# Mutating a minibinder against RuvC

This site asks a binder to cover exposed hydrophobic side chains while also satisfying the arginines, glutamates and polar loop around them. The target is crossover junction endodeoxyribonuclease RuvC from unclassified Candidatus Peregrinibacteria, and the binder is a helical protein of 86 residues. All structures are predicted, and every binding outcome is computed from them rather than measured.

Target sequence: MRVIGIDPGIERTGFAVLEQDKNGTPQLLDYGCIYTSKEHEFPARLAALAADIKSILLQWKPTAAGIEQLFFTTNVRTAMRVSQARGVVVELLEEYGVTIMEINPSHIKMAVTGSGRADKVQVKKMLQYLLGVSPKNDDTADAIACGICLLSSLKLHGQAESAPAD

Starting binder: MSDRERRRRRFRRLAFRLLRGIRRGRTSTARYEEAADELSALLAEEGGEELRPAFKAFVRAAEFPHRLDLDTDEALDAKVEEIARR

Predicted complex (target, then binder):
């Protein structure tokens, strides 16, 4: 079973493609950050994001996606732009038949570090320990952590591996 | 009119402008950004905390505007009224 973790944003969107090996150990197949230029109009930035996500989905064909739950912020401009970027990602996931799991941030931290209150430094240290990676930006690290959490969650429920084929 | 009623009326107007801007693809205009700034200020005012449930519903609507049948101003107004009652 192959999953994708996504940390949506307009300027930067983190992604990570993971699956478990035969021993149940997470394997990081691909990861990175999608950038869009502030010099372009917002609709063009959304289109560029969509094209990059589509390319990743076509290449890796994940069956499930993890996306962090949307949080309250008093900066409405930022909230709207993130919400629209998130909407583009979710629509593409639906179009490609990918099961979407919205994940609580504390559950992500718990799955990676064993503590729902872990900070970003602790999360990054655990990613190095678990996967041998040191992502250079937080968006990529957050996407990897989200993907690990999703793999753990699907393992506990024991159902996701067969559903997307139908 | 009470302060609570006044806050919710302002919320309704701003939410309507923002969702209509999204529907029209006009999210980089000065008018759209002014509405976003006004809503941010409204949420930050004393008593603005009571708008938190309505704002969460609003952000959710903004994420998936195409799924909520917001094609007309009438449908949009009905949705904003529903959101503002939270």
């Amino acid at each position: 079973m192959r999953v994708i973790g996504i940390d949506p944003g307009i300027e930067r969107t983190g992604f990570a493609v993971l699956e478990q090996d035969k021993n149940g150990t997470p394997q990081l197949l691909d990861y990175g950050c999608i950038y869009t230029s502030k010099e372009h109009e917002f609709p063009a930035r959304l289109a560029a994001l969509a094209a990059d996500i589509k390319s990743i989905l076509l290449q890796w064909k994940p069956t499930a996606a993890g996306i962090e739950q949307l949080f309250f912020t008093t900066n409405v401009r930022t909230a709207m732009r993130v919400s629209q970027a998130r909407g583009v990602v979710v629509e593409l996931l639906e179009e490609y038949g990918v099961t979407i799991m919205e994940i609580n941030p504390s559950h992500i931290k718990m799955a990676v570090t064993g503590s729902g209150r872990a900070d970003k430094v602790q999360v990054k240290k655990m990613l190095q320990y678990l996967l041998g990676v040191s992502p250079k930006n937080d968006d990529t690290a957050d996407a990897i952590a989200c993907g690990i959490c999703l793999l753990s969650s699907l393992k506990l429920h024991g159902q996701a591996e067969s559903a997307p084929a139908d | 009119m009470s302060d609570r009623e006044r806050r919710r009326r302002r919320f309704r107007r701003l939410a309507f402008r923002l969702l209509r801007g999204i529907r029209r693809g006009r999210t980089s205009t000065a008018r759209y950004e002014e509405a976003a700034d006004e809503l941010s200020a409204l949420l930050a005012e004393e008593g603005g905390e009571e708008l938190r449930p309505a704002f969460k519903a609003f952000v959710r609507a903004a994420e998936f505007p195409h799924r909520l049948d917001l094609d007309t101003d009438e449908a949009l107004d009905a949705k904003v009224e529903e959101i503002a009652r939270r």

Each step mutates the best binder so far, called the template, and is compared with it. Mutated residues always belong to the binder, and the partners they contact belong to the target.

## Step 1: S40E, F64A

Ser40, in helix 2, hydrogen-bonds to the target backbone at Thr74 and Val76. Phe64, in the loop after helix 3, rests on Val90. Taken as a whole, the variant is predicted to bind less tightly than the template, which stays. No reliable pose emerges. Crowding at the target loop or loss of aromatic cover could be responsible.

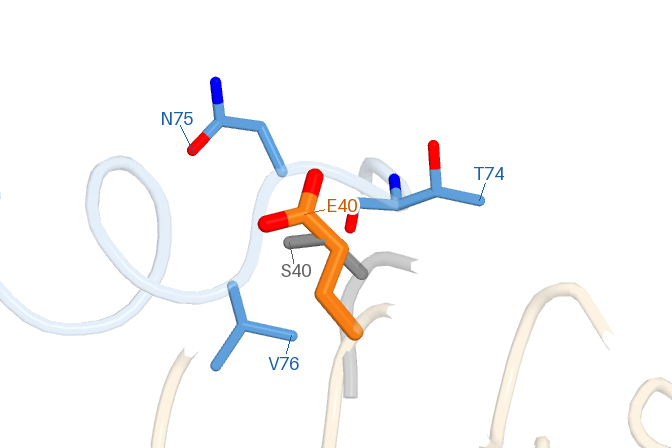
S40E beside target Thr74, Asn75 and Val76, with the old side chain gray, the new one orange and target residues blue. Only one of the repeated predictions is pictured each time, with dashes for its possible hydrogen bonds; only those that persist from model to model count as bonds in the text.

## Step 2: S40V, E63L

Ser40 supplies the same backbone bonds, while Glu63, in helix 3, forms a salt bridge with target Arg86. The predicted result is a loss relative to the template. The binder's placement is uncertain, but neither new side chain can make the polar bonds of the one it replaces.

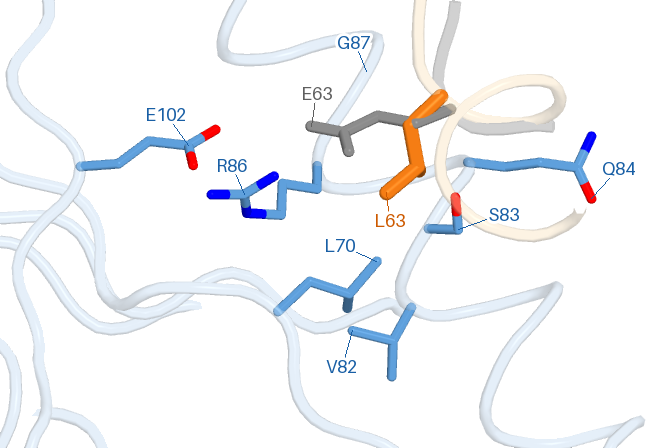
E63L, laid onto the template's pose, near target Ser83, Arg86 and Glu102.

## Step 3: E33D, F58L

Glu33, in helix 2, pairs with target Arg77 and Arg81, and Phe58, in helix 3, lies against Met80. The variant looks like a far better binder in the prediction and becomes the template.

Asp33 still touches Arg77 but bridges only to Arg81, and Leu58 keeps the Met80 contact. Target Phe72 now meets binder Lys56 and Val59 in place of Arg52 and Phe55. Smaller side chains may let the helices settle closer, though neither mutation can be credited separately.

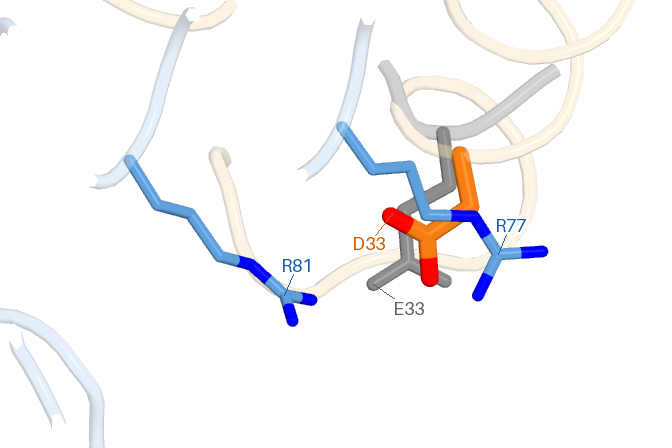
E33D beside target Arg77 and Arg81.

## Step 4: A44R, E50D

Neither Ala44 in helix 2 nor Glu50 in helix 3 has a lasting target contact. The mutant looks like a computed improvement, and both mutations are carried forward. Arg44 hydrogen-bonds to target Thr74, which binder Leu43 now also touches, while Asp50 stays clear. A firmer hold on this loop is a plausible cause.

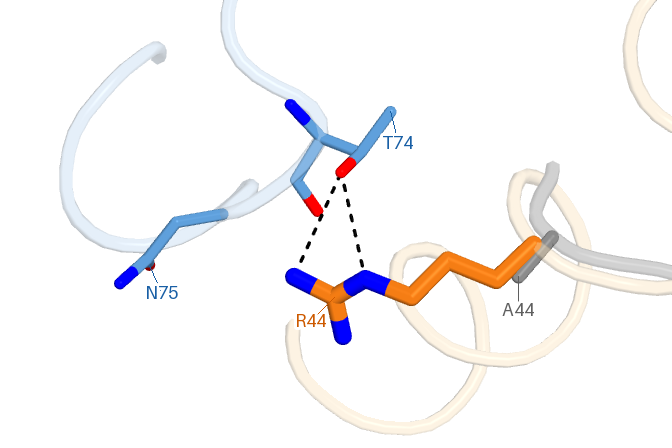
A44R beside target Thr74 and Asn75.

## Step 5: E63H, R67K

Glu63 bridges to target Arg86 and lies over Gly87, while loop residue Arg67 only grazes Glu91. The pair makes predicted binding much weaker. His63 hydrogen-bonds to Ser83 and Arg86 but makes no salt bridge, and Lys67 has no stable partner. The binder shifts, and its Lys56 and Val59 leave target Phe72. Hydrogen bonds may be a poor substitute for the charge pair.

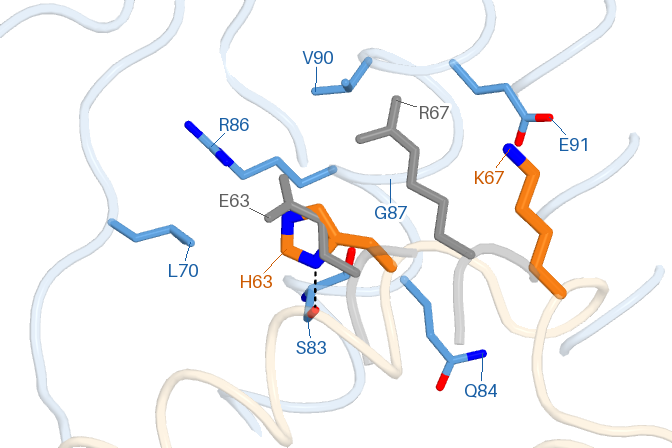
E63H and R67K near target Ser83, Arg86 and Glu91.

## Step 6: A36L, E63Q

Ala36, in helix 2, nestles against target Val76 and Arg77, and Glu63 pairs with Arg86. In the model, these mutations render the binder less sticky toward the target.

Gln63 keeps a hydrogen bond to Arg86 but lacks the charge. Leu36 trades Val76 for Met80, binder Asp33 loses both its arginine partners, and Ser40 loses the Thr74 backbone. The added bulk may displace helix 2.

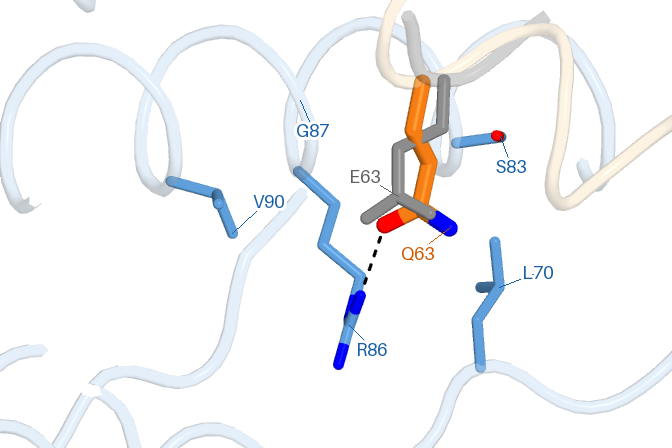
E63Q near target Ser83, Arg86 and Gly87.

## Step 7: A62L, R67Y

Ala62, in helix 3, touches target Met80, and Arg67 brushes Glu91. The variant is expected to bind far less tightly than the template.

Leu62 still meets Met80, while Tyr67 finds no partner. Binder Thr29 and Tyr32 reach target Phe42, but the Ile22 contact with target Gln84, the Ala36 contact with Val76 and the Ser40 bond to Thr74 disappear. Leucine may wedge the surfaces apart.

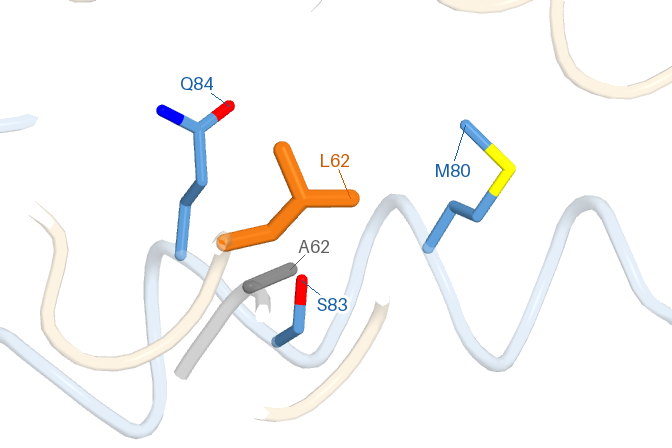
A62L beside target Met80, Ser83 and Gln84.

## Step 8: L39F, L58Y, E63D, F64Y

Leu39, in helix 2, touches target Val76, and Leu58 touches Met80. Glu63 pairs with Arg86, and Phe64 covers Gly87, Val90 and Glu91. The computed result is a large loss relative to the template. With no dependable pose, crowding by the new rings and the shorter reach of aspartate remain only possibilities.

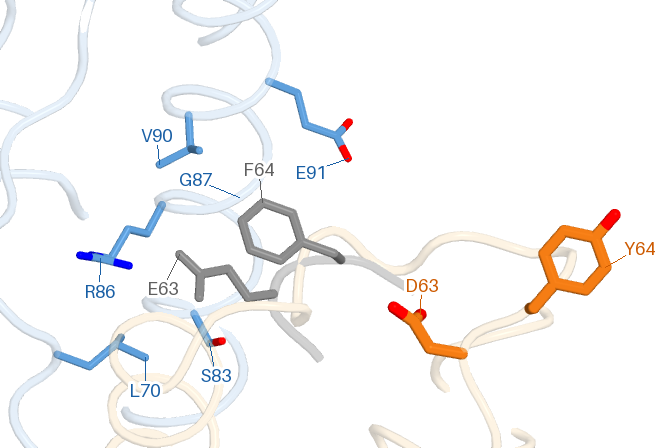
F64Y and E63D, laid onto the template's pose, near target Arg86, Gly87 and Val90.

## Step 9: I22N, A36Y, R44T, F64N

Ile22, in helix 1, leans on target Gln84, Ala36 on Val76 and Arg77, and Phe64 on the patch around Val90. Arg44 bonds to Thr74. The variant looks like a far worse binder in the prediction. The model cannot place it with confidence. Two hydrophobic side chains turn polar and a ring replaces a methyl group, so several causes are plausible.

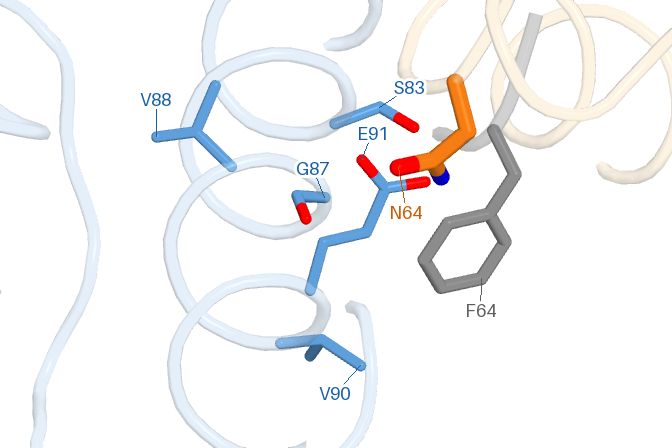
F64N, laid onto the template's pose, near target Gly87, Val90 and Glu91.

## Step 10: A36S, L39I

Ala36 and Leu39 both sit against target Val76, and Ala36 also meets Arg77. The mutant looks like a step backward in predicted binding. The partners are unchanged, so contacts do not explain the loss. Serine and isoleucine do favor helices less than the residues they replace, which could matter.

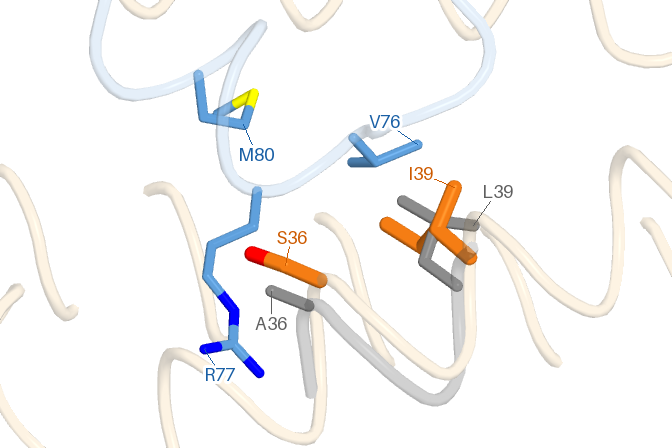
A36S and L39I near target Val76, Arg77 and Met80.

## Step 11: R17I, R31E, H66A, K79Y

Loop residue His66 touches and hydrogen-bonds to target Glu91. Arg17, Arg31 and Lys79, in helices 1, 2 and 4, have no regular target partners. The mutations make predicted binding stronger, and all four enter the template.

None of the new residues holds a target contact, so the interface offers no clear explanation. The His66 bond appears dispensable, and the lower positive charge or an effect on the binder's fold may help.

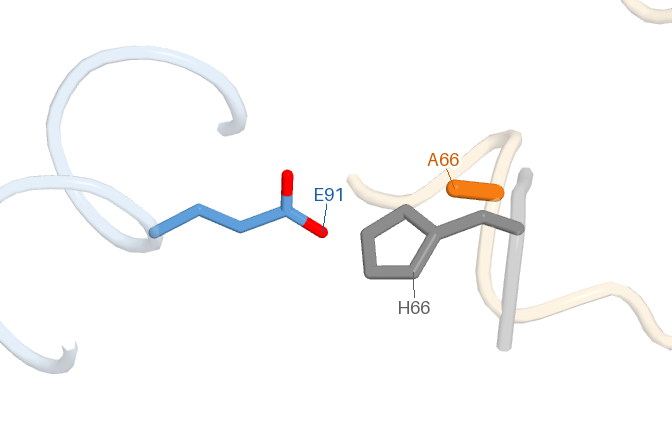
H66A beside target Glu91.

## Step 12: S40E, K56H, V59A, F64A

Ser40 bonds to the target backbone, Lys56 and Val59 in helix 3 lie against Phe72, and Phe64 covers the Val90 patch. The modelled variant is less sticky toward the target than the template.

Glu40 keeps the Val76 backbone bond but not the Thr74 one. His56 scarcely reaches Phe72 and Ala59 leaves it, although binder Phe55 moves in. Ala64 has no lasting partner. Thinner hydrophobic cover and a disturbed loop contact may both contribute.

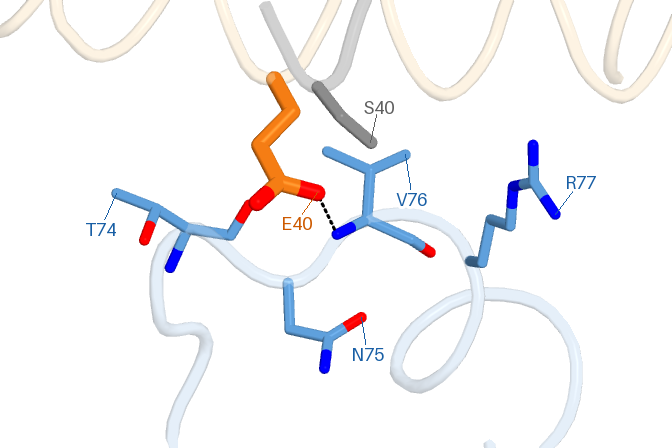
S40E beside target Thr74, Asn75, Val76 and Arg77.

## Step 13: R44L, L58M, A62V, F64Y

Arg44 bonds to target Thr74, Leu58 and Ala62 touch Met80, and Phe64 covers the Val90 patch. By prediction, the variant may well bind as tightly as the template, which is retained.

Leu44 touches Thr74 without hydrogen bonds, Met58 stays on Met80, and Val62 moves to Ser83 and Gln84. Tyr64 meets Val90 and Ala163 and hydrogen-bonds to Glu102. Target Phe72 returns to binder Arg52 and Phe55. Gains and losses may cancel.

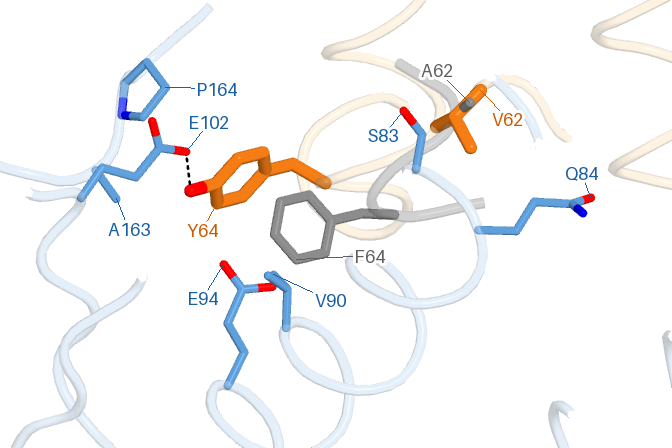
F64Y and A62V, with the old binder laid onto the new pose, near target Ser83, Gln84, Val90 and Glu102.

## Step 14: R23F, D33E, L58F, F64L

Arg23, in helix 1, has no settled contact. Asp33 touches target Arg77, Leu58 touches Met80, and Phe64 covers the Val90 patch. The predicted result is a large loss relative to the template, and the pose is unresolved. Reversing both step 3 mutations may explain this, but the other two changes could also contribute.

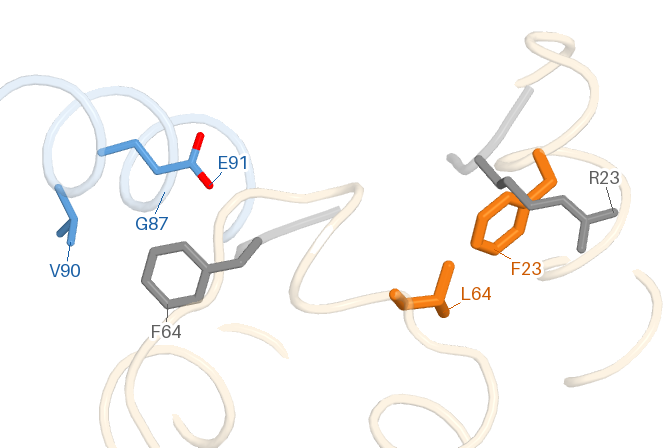
F64L and R23F, laid onto the template's pose, with target Gly87, Val90 and Glu91.

## Step 15: S40V, E63A

Ser40 bonds to the target backbone, and Glu63 pairs with Arg86 despite lying near the like-charged Glu102. The variant looks like a much worse binder in the model, which gives no trustworthy pose. As in step 2, losing both the hydroxyl and the carboxylate probably removes anchors on two helices.

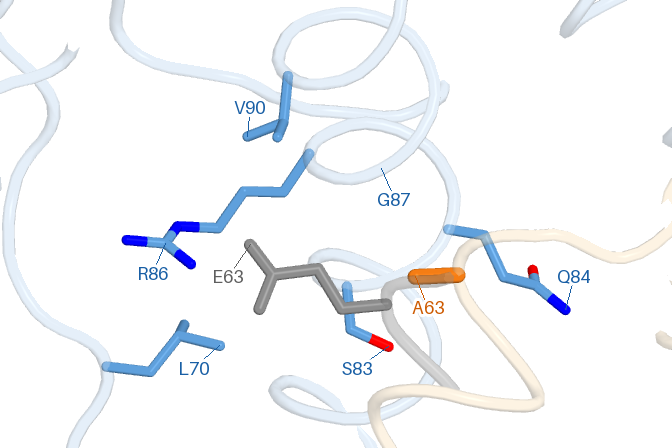
E63A near target Ser83, Arg86 and Gly87.

## Step 16: D37Y, L58D

Asp37, in helix 2, forms a salt bridge with target Arg77, and Leu58 rests on Met80. The mutant looks like a long step backward in predicted binding. No convincing pose is found. Tyrosine cannot replace the charge pair, and burying aspartate against methionine would likely be costly.

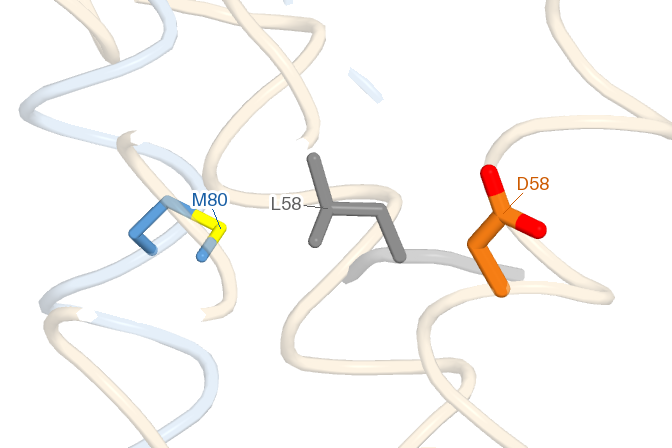
L58D, laid onto the template's pose, beside target Met80.

## Step 17: T27E, L43N, A62M, E63D

Loop residue Thr27 skims target Phe42, Arg81 and Gln84. Leu43, in helix 2, touches Thr74, Ala62 touches Met80, and Glu63 pairs with Arg86. The mutations make computed binding much weaker.

Glu27 has no steady partner, Asn43 only grazes the target loop, and Met62 reaches Ala79 and Met80. Asp63 keeps the salt bridge but loses its backbone bond to Ser83. The binder shifts, and Ser40 and Arg44 lose hydrogen bonds to target Thr74. Charge at position 63 appears insufficient if the surrounding fit changes.

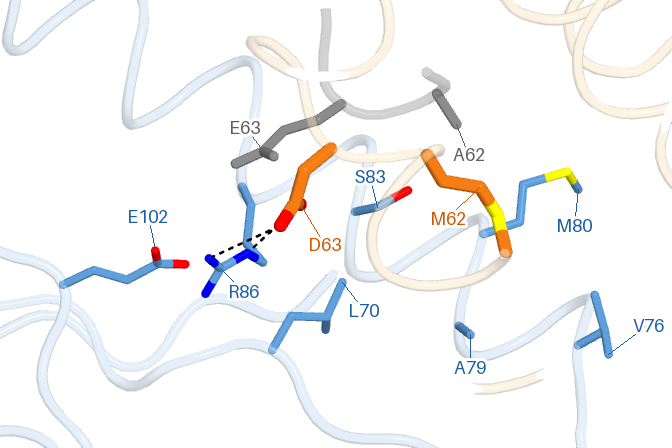
E63D and A62M near target Ala79, Met80 and Arg86.

## Step 18: I22V, A62E

Ile22 leans on target Gln84 and Ala62 on Met80. The pair renders the binder far less sticky in the prediction.

Val22 hardly reaches Gln84. Glu62 hydrogen-bonds to it and touches Met80 and Ser83, but binder Glu63 and Phe64 lift off target Gly87, and Phe64 also leaves Glu91. A long, charged side chain may prop up the end of helix 3.

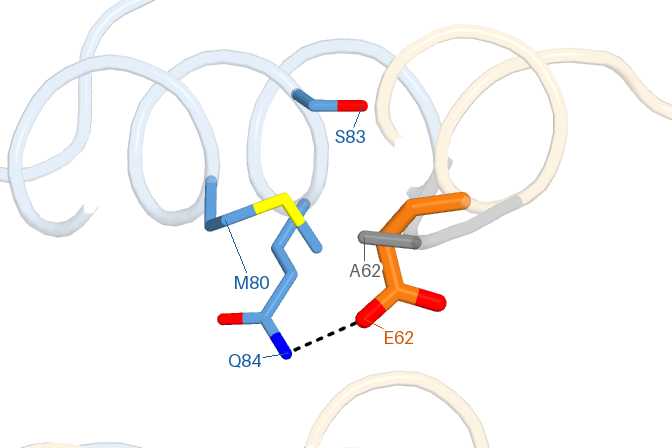
A62E beside target Met80, Ser83 and Gln84.

## The resulting design

The best design is the step 11 variant, carrying R17I, R31E, E33D, A44R, E50D, F58L, H66A and K79Y. It is predicted to bind far better than the start, and its interface is modelled with confidence.

Final sequence: MSDRERRRRRFRRLAFILLRGIRRGRTSTAEYDEAADELSALLREEGGEDLRPAFKALVRAAEFPARLDLDTDEALDAYVEEIARR

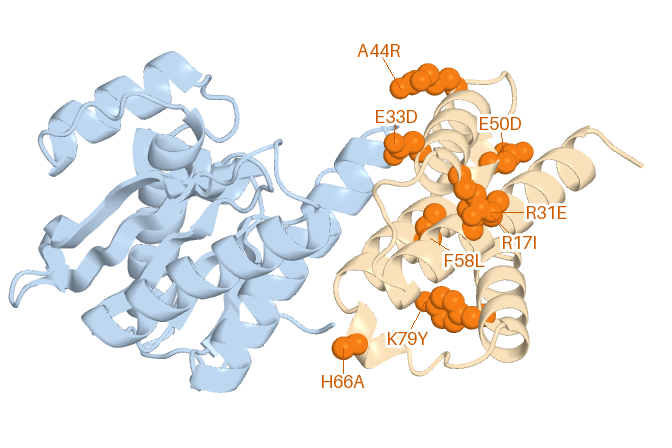
The whole final complex, with the target pale blue, the binder pale orange and side chains that differ from the start as orange spheres.

## What this target wants

Because mutations come in groups, these preferences are inferences. On binder helix 2, the predictions favor Ser40 against the target backbone at Thr74 and Val76, with Ala36 and Leu39 around Val76 and acidic Asp33 and Asp37 facing Arg77. Leu43 and Arg44 hold Thr74, although leucine at 44 appears in a variant that ties.

On helix 3, they favor leucine or perhaps methionine at 58 over target Met80, a small alanine or perhaps valine at 62, and Lys56 and Val59 covering Phe72. Glu63 pairs with target Arg86, and every variant that replaces it fares worse. Position 64 suits an aromatic ring over Val90. At the edges, binder Ile22 touches target Gln84, and Arg67 pairs with Glu91 and Glu94.

The predictions argue against replacing Ser40 or Glu63, adding bulk at 36, placing long side chains at 62, putting a ring or a charge at 58, and removing the ring at 64.